# A nanobody against an actinomycete HMA domain

The target, an HMA domain-containing protein from Actinomycetes: MSSTVTYTVSGMSCGHCEKAINGEVSGLPGVTAVASDAKAGTVTVTAESPLSDEQIAAAVDEAGYELVGRAA

The starting nanobody (VHH): QVQLVESGGGLVQAGGSLRLSCAASGFTSDDLVFHWYRQAPGKEREWVAAIRAWKGTTHYADSVKGRFTISRDNAKNTVYLQMNSLKPEDTAVYYCNVLDLSYDYGTQSYWGQGTQVTVSS

Modelled complex:
């Protein structure tokens, strides 16, 4: 069962942020789609099974940014 | 037209090695993330490994760490999975999946047809 979750990320201000985050998140287990929006400060992740918030946070941290949490 | 072709599967005895290939063609960008998945009969598909083509960053499932190595040839958009110390539980159809990162908004995902790996005891 696929899942799609949107997260809020701090520090996103440019297109470089989007590519960096998309690249790190795309490598996570089972990820099939990633969409980042620097203007909104969000990352939307689709995966074949749910990923933990910790896994997402680690990938965002590796890209140089900080996961705030799931978007409301 | 985009194509992903897996090859290199076969029959091997436990403790042996195989190298799988995933050849990608028709992509307009070098910014790709490759995944290997596997699915054994009667089981759910399992993620195995990932590599980001231009950065070379790699990730592995715990079940294959230290035994499998994912690598790439960016000149041909070809990714390899070197499988060493193979065990009967590695028996599965192995699938290549690509995420194309070239889009400003999001990614596009593509799948290959799969290659059979059989490890006998």
């Amino acid at each position: 069962m696929s899942s799609t979750v949107t997260y809020t990320v701090s520090g996103m201000s440019c297109g470089h942020c989007e590519k960096a985050i998309n690249g790190e998140v795309s490598g996570l287990p089972g990820v099939t789609a990633v969409a980042s929006d620097a203007k909104a400060g969000t990352v939307t992740v689709t995966a074949e099974s749910p990923l933990s918030d910790e896994q997402i946070a680690a990938a965002v941290d590796e890209a140089g940014y900080e996961l705030v949490g799931r978007a409301a | 037209q985009v194509q992903l072709v897996e090859s290199g599967g076969g029959l091997v005895q436990a403790g042996g090695s195989l190298r799988l290939s995933c050849a990608a063609s028709g992509f307009t960008s070098d910014d790709l993330v490759f995944h290997w998945y596997r699915q054994a009969p009667g089981k759910e598909r399992e993620w195995v490994a990932a590599i980001r083509a231009w950065k070379g960053t790699t990730h592995y499932a715990d079940s294959v760490k230290g035994r499998f190595t994912i690598s790439r040839d960016n000149a041909k958009n070809t990714v390899y999975l070197q499988m060493n110390s193979l065990k009967p539980e590695d028996t599965a159809v192995y699938y290549c999946n690509v995420l194309d990162l070239s889009y400003d908004y999001g990614t596009q995902s593509y799948w290959g047809q799969g290659t059979q790996v059989t490890v006998s005891s």

The site comprised a target helix running through E18 to G27, the loop at P29 and G30, and the strand from T32 to S36, with E48 and E62 nearby. The nanobody's CDR1 and CDR2 faced the helix, its framework covered the loop, and its CDR3 reached both helix and strand. Numbering is sequential along each chain and follows no antibody scheme. All structures and binding outcomes here were computed, and none was measured.

## CDR3 and the target strand

The first mutant carried G106->D, at a CDR3 glycine that grazed target V34 and A35. The prediction was no change in binding. The aspartate packed against A35, so there seemed to be room for a side chain but little reward for this one.

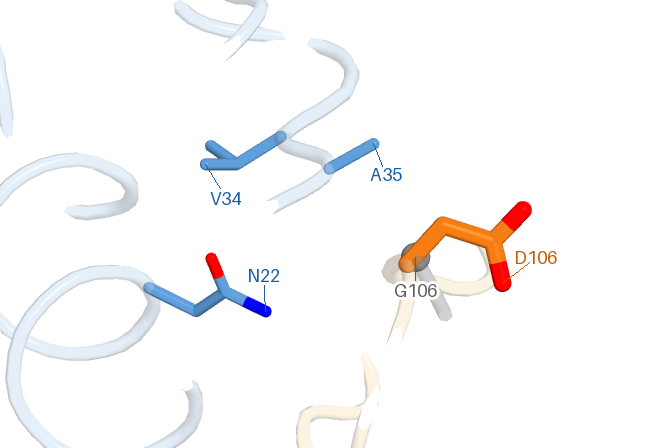
G106->D near target N22, V34 and A35, with the old side chain in gray, the new in orange and target residues in blue. Here and below, any dashes link polar atoms that lie close in one sampled model; only those that persist from model to model count as bonds in the text.

D104->K reversed a CDR3 charge that lay in light contact with target E18 and S36. Predicted binding afterwards was about the same. The lysine only brushed target E18 and N22, probably too loosely for its charge to matter. Elsewhere, nanobody K55 gained a salt bridge to target E62.

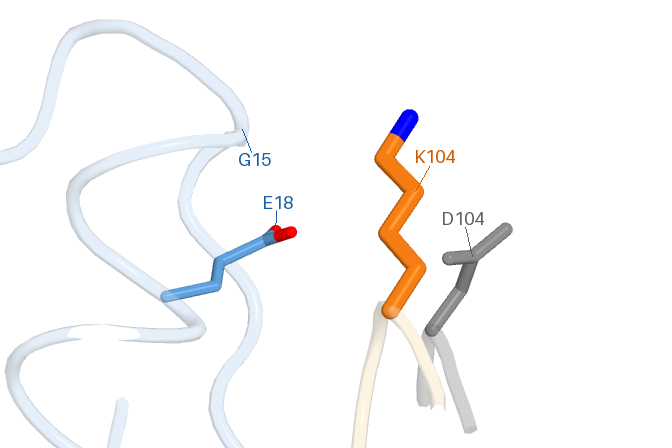
D104->K with target G15 and E18.

L99->N and T107->I came together in CDR3. L99 had packed against target S26, V31 and T32, while T107 had packed on target V34 and hydrogen-bonded to its backbone. Bearing both, the nanobody was predicted to bind far less strongly, and it could not be placed reliably on the target. Burying a polar amide at 99 or losing the hydroxyl at 107 could each have been responsible.

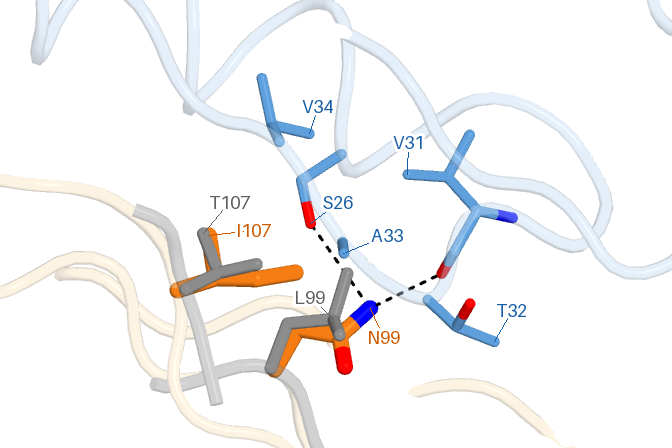
T107->I and L99->N with target S26 and V31 to V34.

V33->Q changed a CDR1 residue resting on target S26, and S109->H a CDR3 residue just reaching target T32. Together they gave a much worse predicted binder, with no dependable docked structure. Both added bulk close to the target, so crowding was plausible at either position.

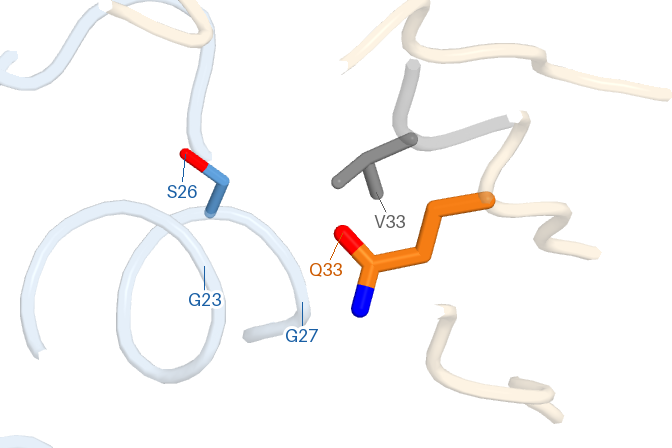
V33->Q with target G23, S26 and G27.

The next mutant paired D104->S with S109->N, where the old residues had only skimmed the target, at E18 and S36 and at T32 respectively. Computed binding was essentially unchanged. S104 made no lasting contact and N109 still grazed T32, suggesting that small polar residues were acceptable at both places.

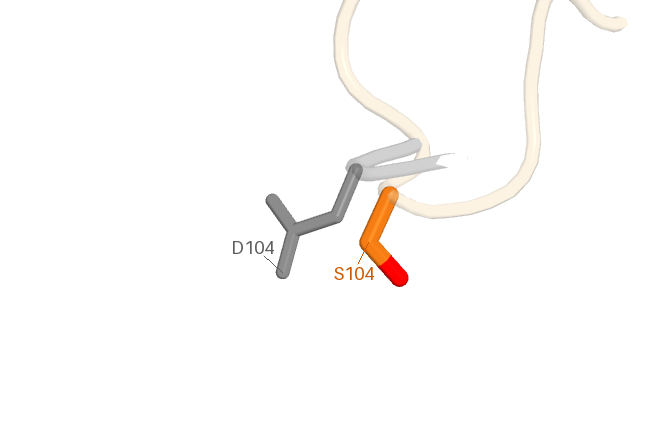
D104->S, with no target residue near enough to be drawn.

T107->E, on its own, replaced the threonine that lay against target V34 and bonded to its main chain. With it, the nanobody was expected to bind far less strongly, and no convincing complex emerged. Glutamate is longer, is charged and cannot donate a side-chain hydrogen bond, so it probably fitted poorly against the strand edge. The earlier isoleucine also lacked a donor, though it was never tested alone.

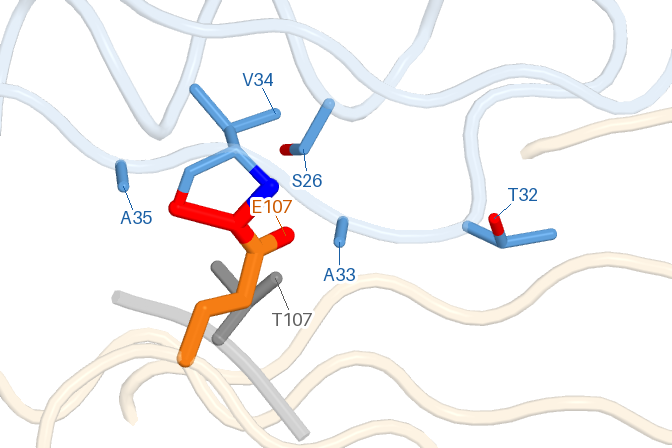
T107->E with target S26 and T32 to A35.

Y105->W enlarged a CDR3 residue that packed on target A35 and paired backbone to backbone with target S36. The result was no real change in predicted binding. The tryptophan barely reached either residue, while nanobody K55 again found target E62. The larger ring evidently offered no net advantage.

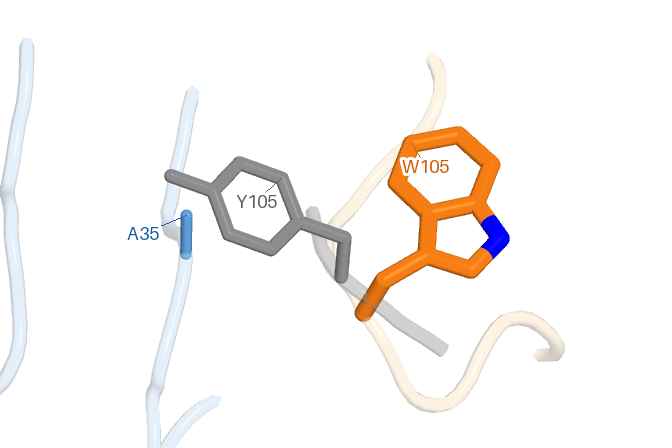
Y105->W beside target A35.

## The helix face and the adjoining strand

In CDR1, D31->P removed an aspartate that formed a salt bridge with target K19. Modelled binding stayed about the same. The proline had no steady contact, and nanobody R52 shifted from target G23 to E24 and G27. Either the salt bridge was worth little, as exposed ones often are, or that shift compensated.

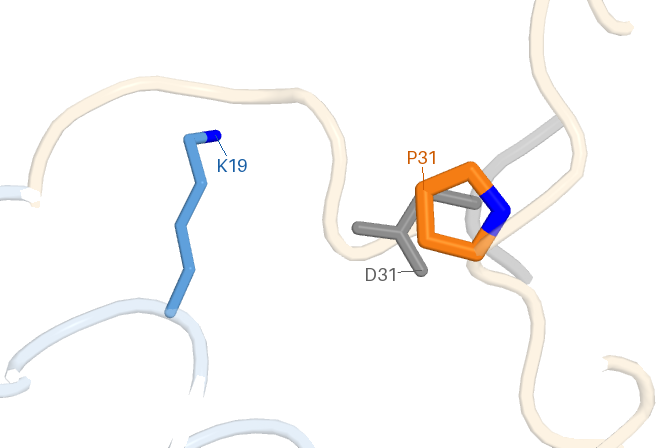
D31->P beside target K19.

L99->I and G106->S changed the leucine lying on target S26, V31 and T32 and the glycine grazing target V34 and A35. This nanobody was predicted to bind more strongly, and it became the best design so far. I99 kept the leucine's partners, and S106 packed on A35. Nearby, the backbone of nanobody Y105 hydrogen-bonded to target N22, T107 packed on that same asparagine, and S109 bonded to the backbone of target T32. CDR3 seemed to have settled more closely, perhaps because isoleucine favors an extended backbone and serine is less flexible than glycine, but neither substitution was isolated.

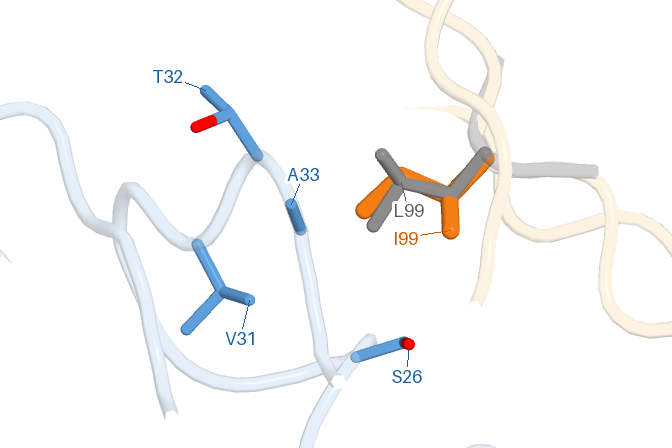
L99->I with target S26, V31, T32 and A33.

On that background, D31->Q was combined with I99->M. D31 by then had no steady partner, whereas I99 sat on target S26, V31 and T32. The pair made a far worse predicted binder, whose position on the target was uncertain. Since position 31 had accepted proline, the long, flexible methionine was the likelier cause, which would mean that shape mattered at 99 as well as hydrophobicity.

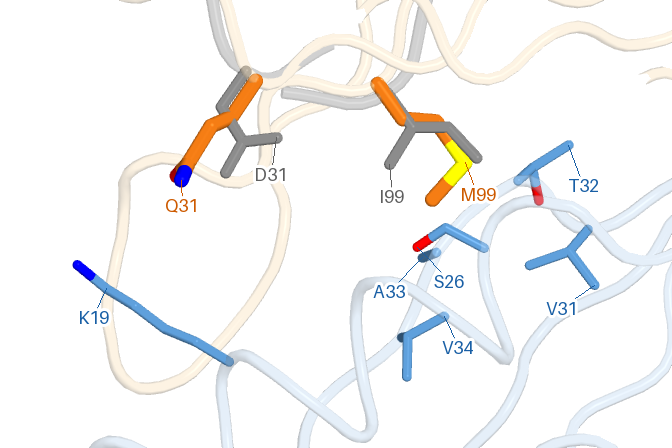
I99->M and D31->Q with target K19, S26 and V31 to V34.

D104->L and S109->L replaced an aspartate now brushing target K19 and the serine bonded to the backbone of target T32. Expected binding was much weaker, and no trustworthy complex was obtained. Position 104 had tolerated both lysine and serine, so suspicion fell more on leucine at 109, which added bulk and could not make the hydrogen bond.

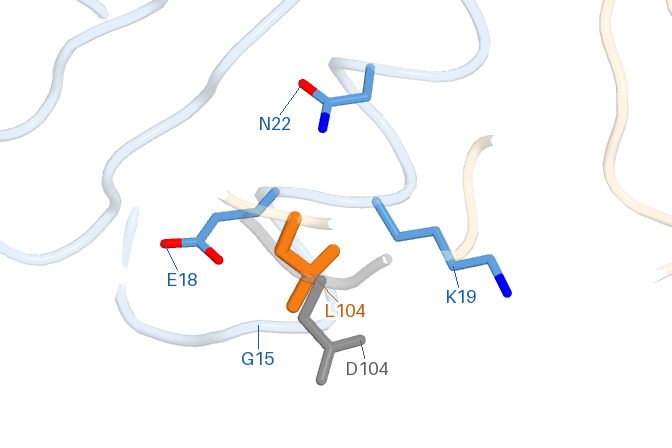
D104->L with target G15, E18, K19 and N22.

R52->L came with S109->T. The CDR2 arginine had packed on target G23, bonded to its backbone and formed a salt bridge with target E24, while S109 had bonded to target T32. With both substitutions, the nanobody was predicted to bind more strongly, making this the best design so far. T109 kept the hydrogen bond, and L52 only grazed target G23, E24 and G27. Meanwhile nanobody W54 packed on G23, D31 packed on target K19, and K55 paired with target E62. Removing the arginine may have let the tryptophan reach the helix where glycine leaves it open, or threonine may have steadied CDR3. The two effects could not be separated.

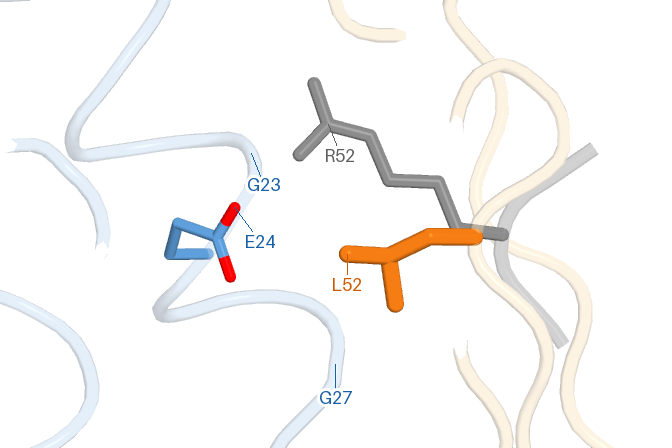
R52->L with target G23, E24 and G27.

## The CDR3 turn, CDR2 and the helix

D104->S was then made alone, where the aspartate just reached target E18. It brought no appreciable change in predicted binding. The serine had no persistent contact, consistent with a peripheral position.

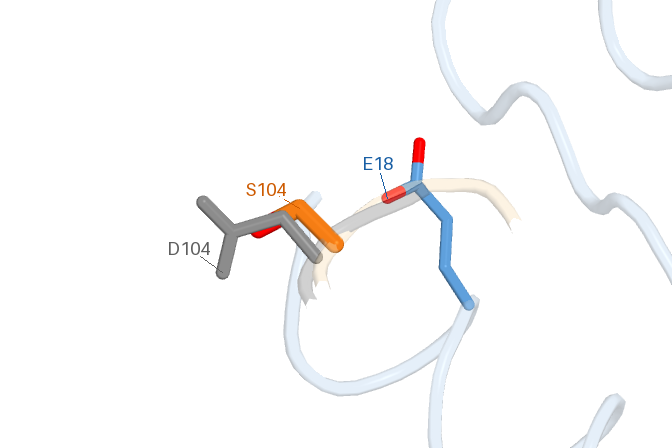
D104->S near target E18.

Y105->V and S106->A altered neighboring residues. Y105 had hydrogen-bonded through its backbone to target N22 and S36, and S106 had packed on target A35. Computed binding remained about the same. All those contacts survived, suggesting that this stretch depended on its main chain more than on the aromatic ring or the serine hydroxyl.

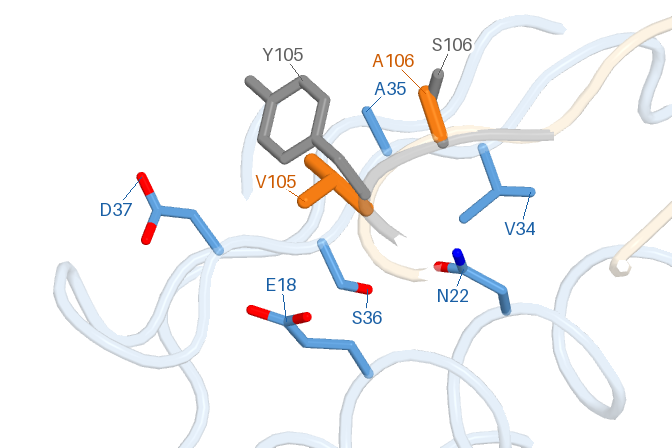
Y105->V and S106->A with target E18, N22 and V34 to D37.

W54->S and I99->H replaced the tryptophan on target G23 and the isoleucine on target S26 and T32. The mutant was predicted to bind less strongly. S54 made no steady contact, and nanobody H59 left target G27, although L52 packed on target E24. H99 packed on target S26, V31 and T32 and hydrogen-bonded to S26 and the V31 backbone. Those bonds may not have repaid the cost of burying a polar ring, or the loss of the tryptophan may have outweighed them.

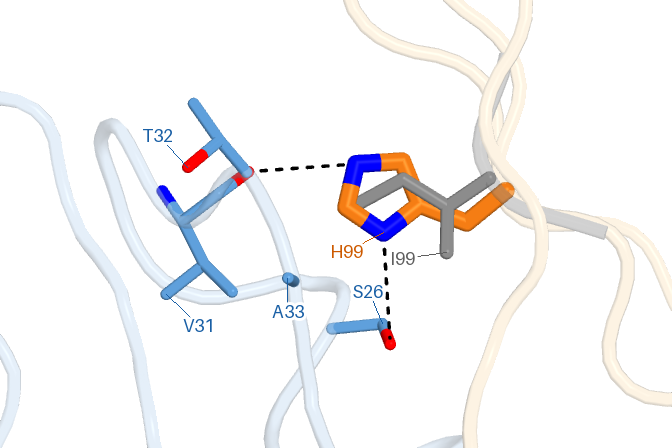
I99->H with target S26, V31, T32 and A33.

S106->T and T109->A changed the serine on target A35 and the threonine bonded to the backbone of target T32. The modelled outcome was no change in binding to speak of. T106 kept the packing and added a hydrogen bond to the backbone of target V34, while A109 only skimmed T32. One bond may have offset the other, or neither mattered much.

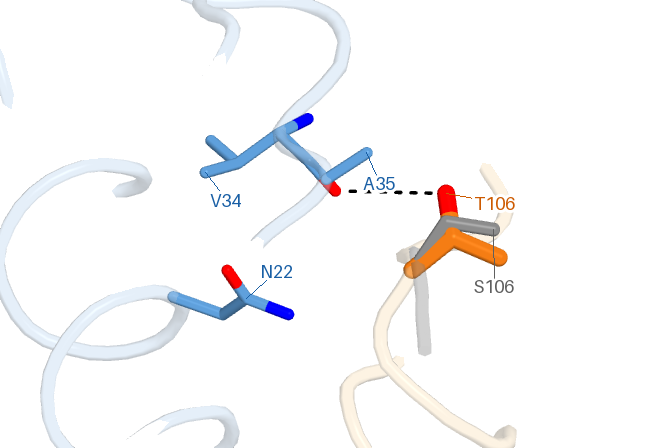
S106->T with target N22, V34 and A35.

L101->V shortened the CDR3 side chain that packed on target N22 and G23. Predicted binding was stronger, and this became the best design so far. Valine kept both partners, and the backbone of nanobody Y105 gained a hydrogen bond to target E18. The smaller residue probably let the loop sit closer to the helix. The gain came even though nanobody D104 approached the like charge of E18 and H59 lost its packing on target G27.

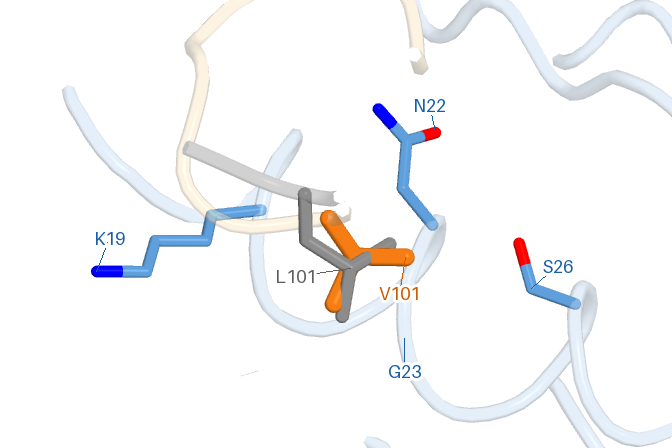
L101->V with target K19, N22, G23 and S26.

G56->D, at a CDR2 position with no steady contact, was paired with D104->S, which removed the acid next to target E18. Bearing these, the nanobody was expected to bind with about the same strength, so neither was kept. D56 stayed clear of the target. S104 packed on target K19 and the backbone of nanobody S102 bonded to that lysine, but D31 lost its packing and salt bridge there. Any relief of repulsion may have been cancelled by this exchange.

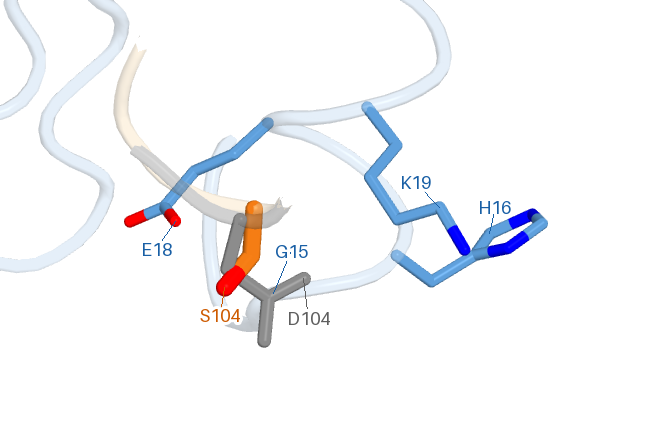
D104->S with target G15, H16, E18 and K19.

## The interface as a whole

The best design overall carried R52->L, L99->I, L101->V, G106->S and S109->T. It was predicted to bind far more strongly than the starting nanobody, with a confidently modelled interface.

Its sequence: QVQLVESGGGLVQAGGSLRLSCAASGFTSDDLVFHWYRQAPGKEREWVAAILAWKGTTHYADSVKGRFTISRDNAKNTVYLQMNSLKPEDTAVYYCNVIDVSYDYSTQTYWGQGTQVTVSS

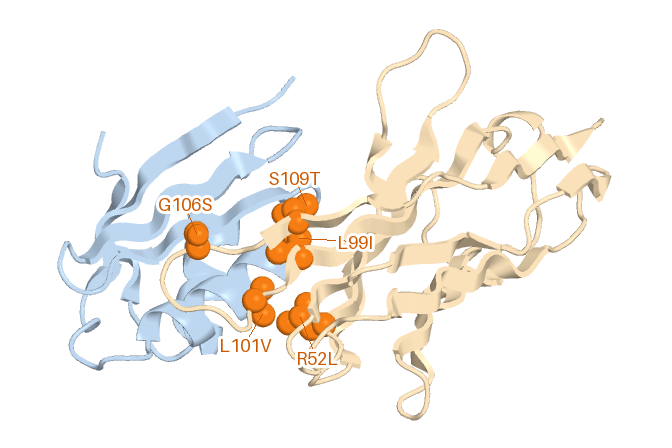
The whole final complex, with the target in pale blue, the nanobody in pale orange and the side chains that differ from the start as orange spheres.

The predictions favor a compact CDR3 fitted against both the target's helix and its strand edge. They support threonine at nanobody position 107, bonded to target V34, and disfavor glutamate there. They favor a branched hydrophobic residue such as isoleucine at 99, over target S26, V31 and T32, and valine over leucine at 101, against target N22 and G23. Position 109 appears to need a small residue, with threonine able to bond to target T32. Asparagine, methionine or histidine at 99, isoleucine at 107, histidine or leucine at 109, and glutamine at 33 are best avoided, although each was seen only alongside another substitution.

On the helix, the favored arrangement has nanobody V33 and H35 at target S26, L52 and W54 over target E24 and G23, and K55 paired with target E24 and E62. Framework Y37, W47 and R45 meet target G30, P29 and E48 in the model, but were never varied. Nanobody positions 31, 56 and 104 to 106 look more permissive, with 105 contributing mainly through its backbone. Overall, the predictions favor small adjustments of shape that preserve the backbone pairing over added bulk or charge.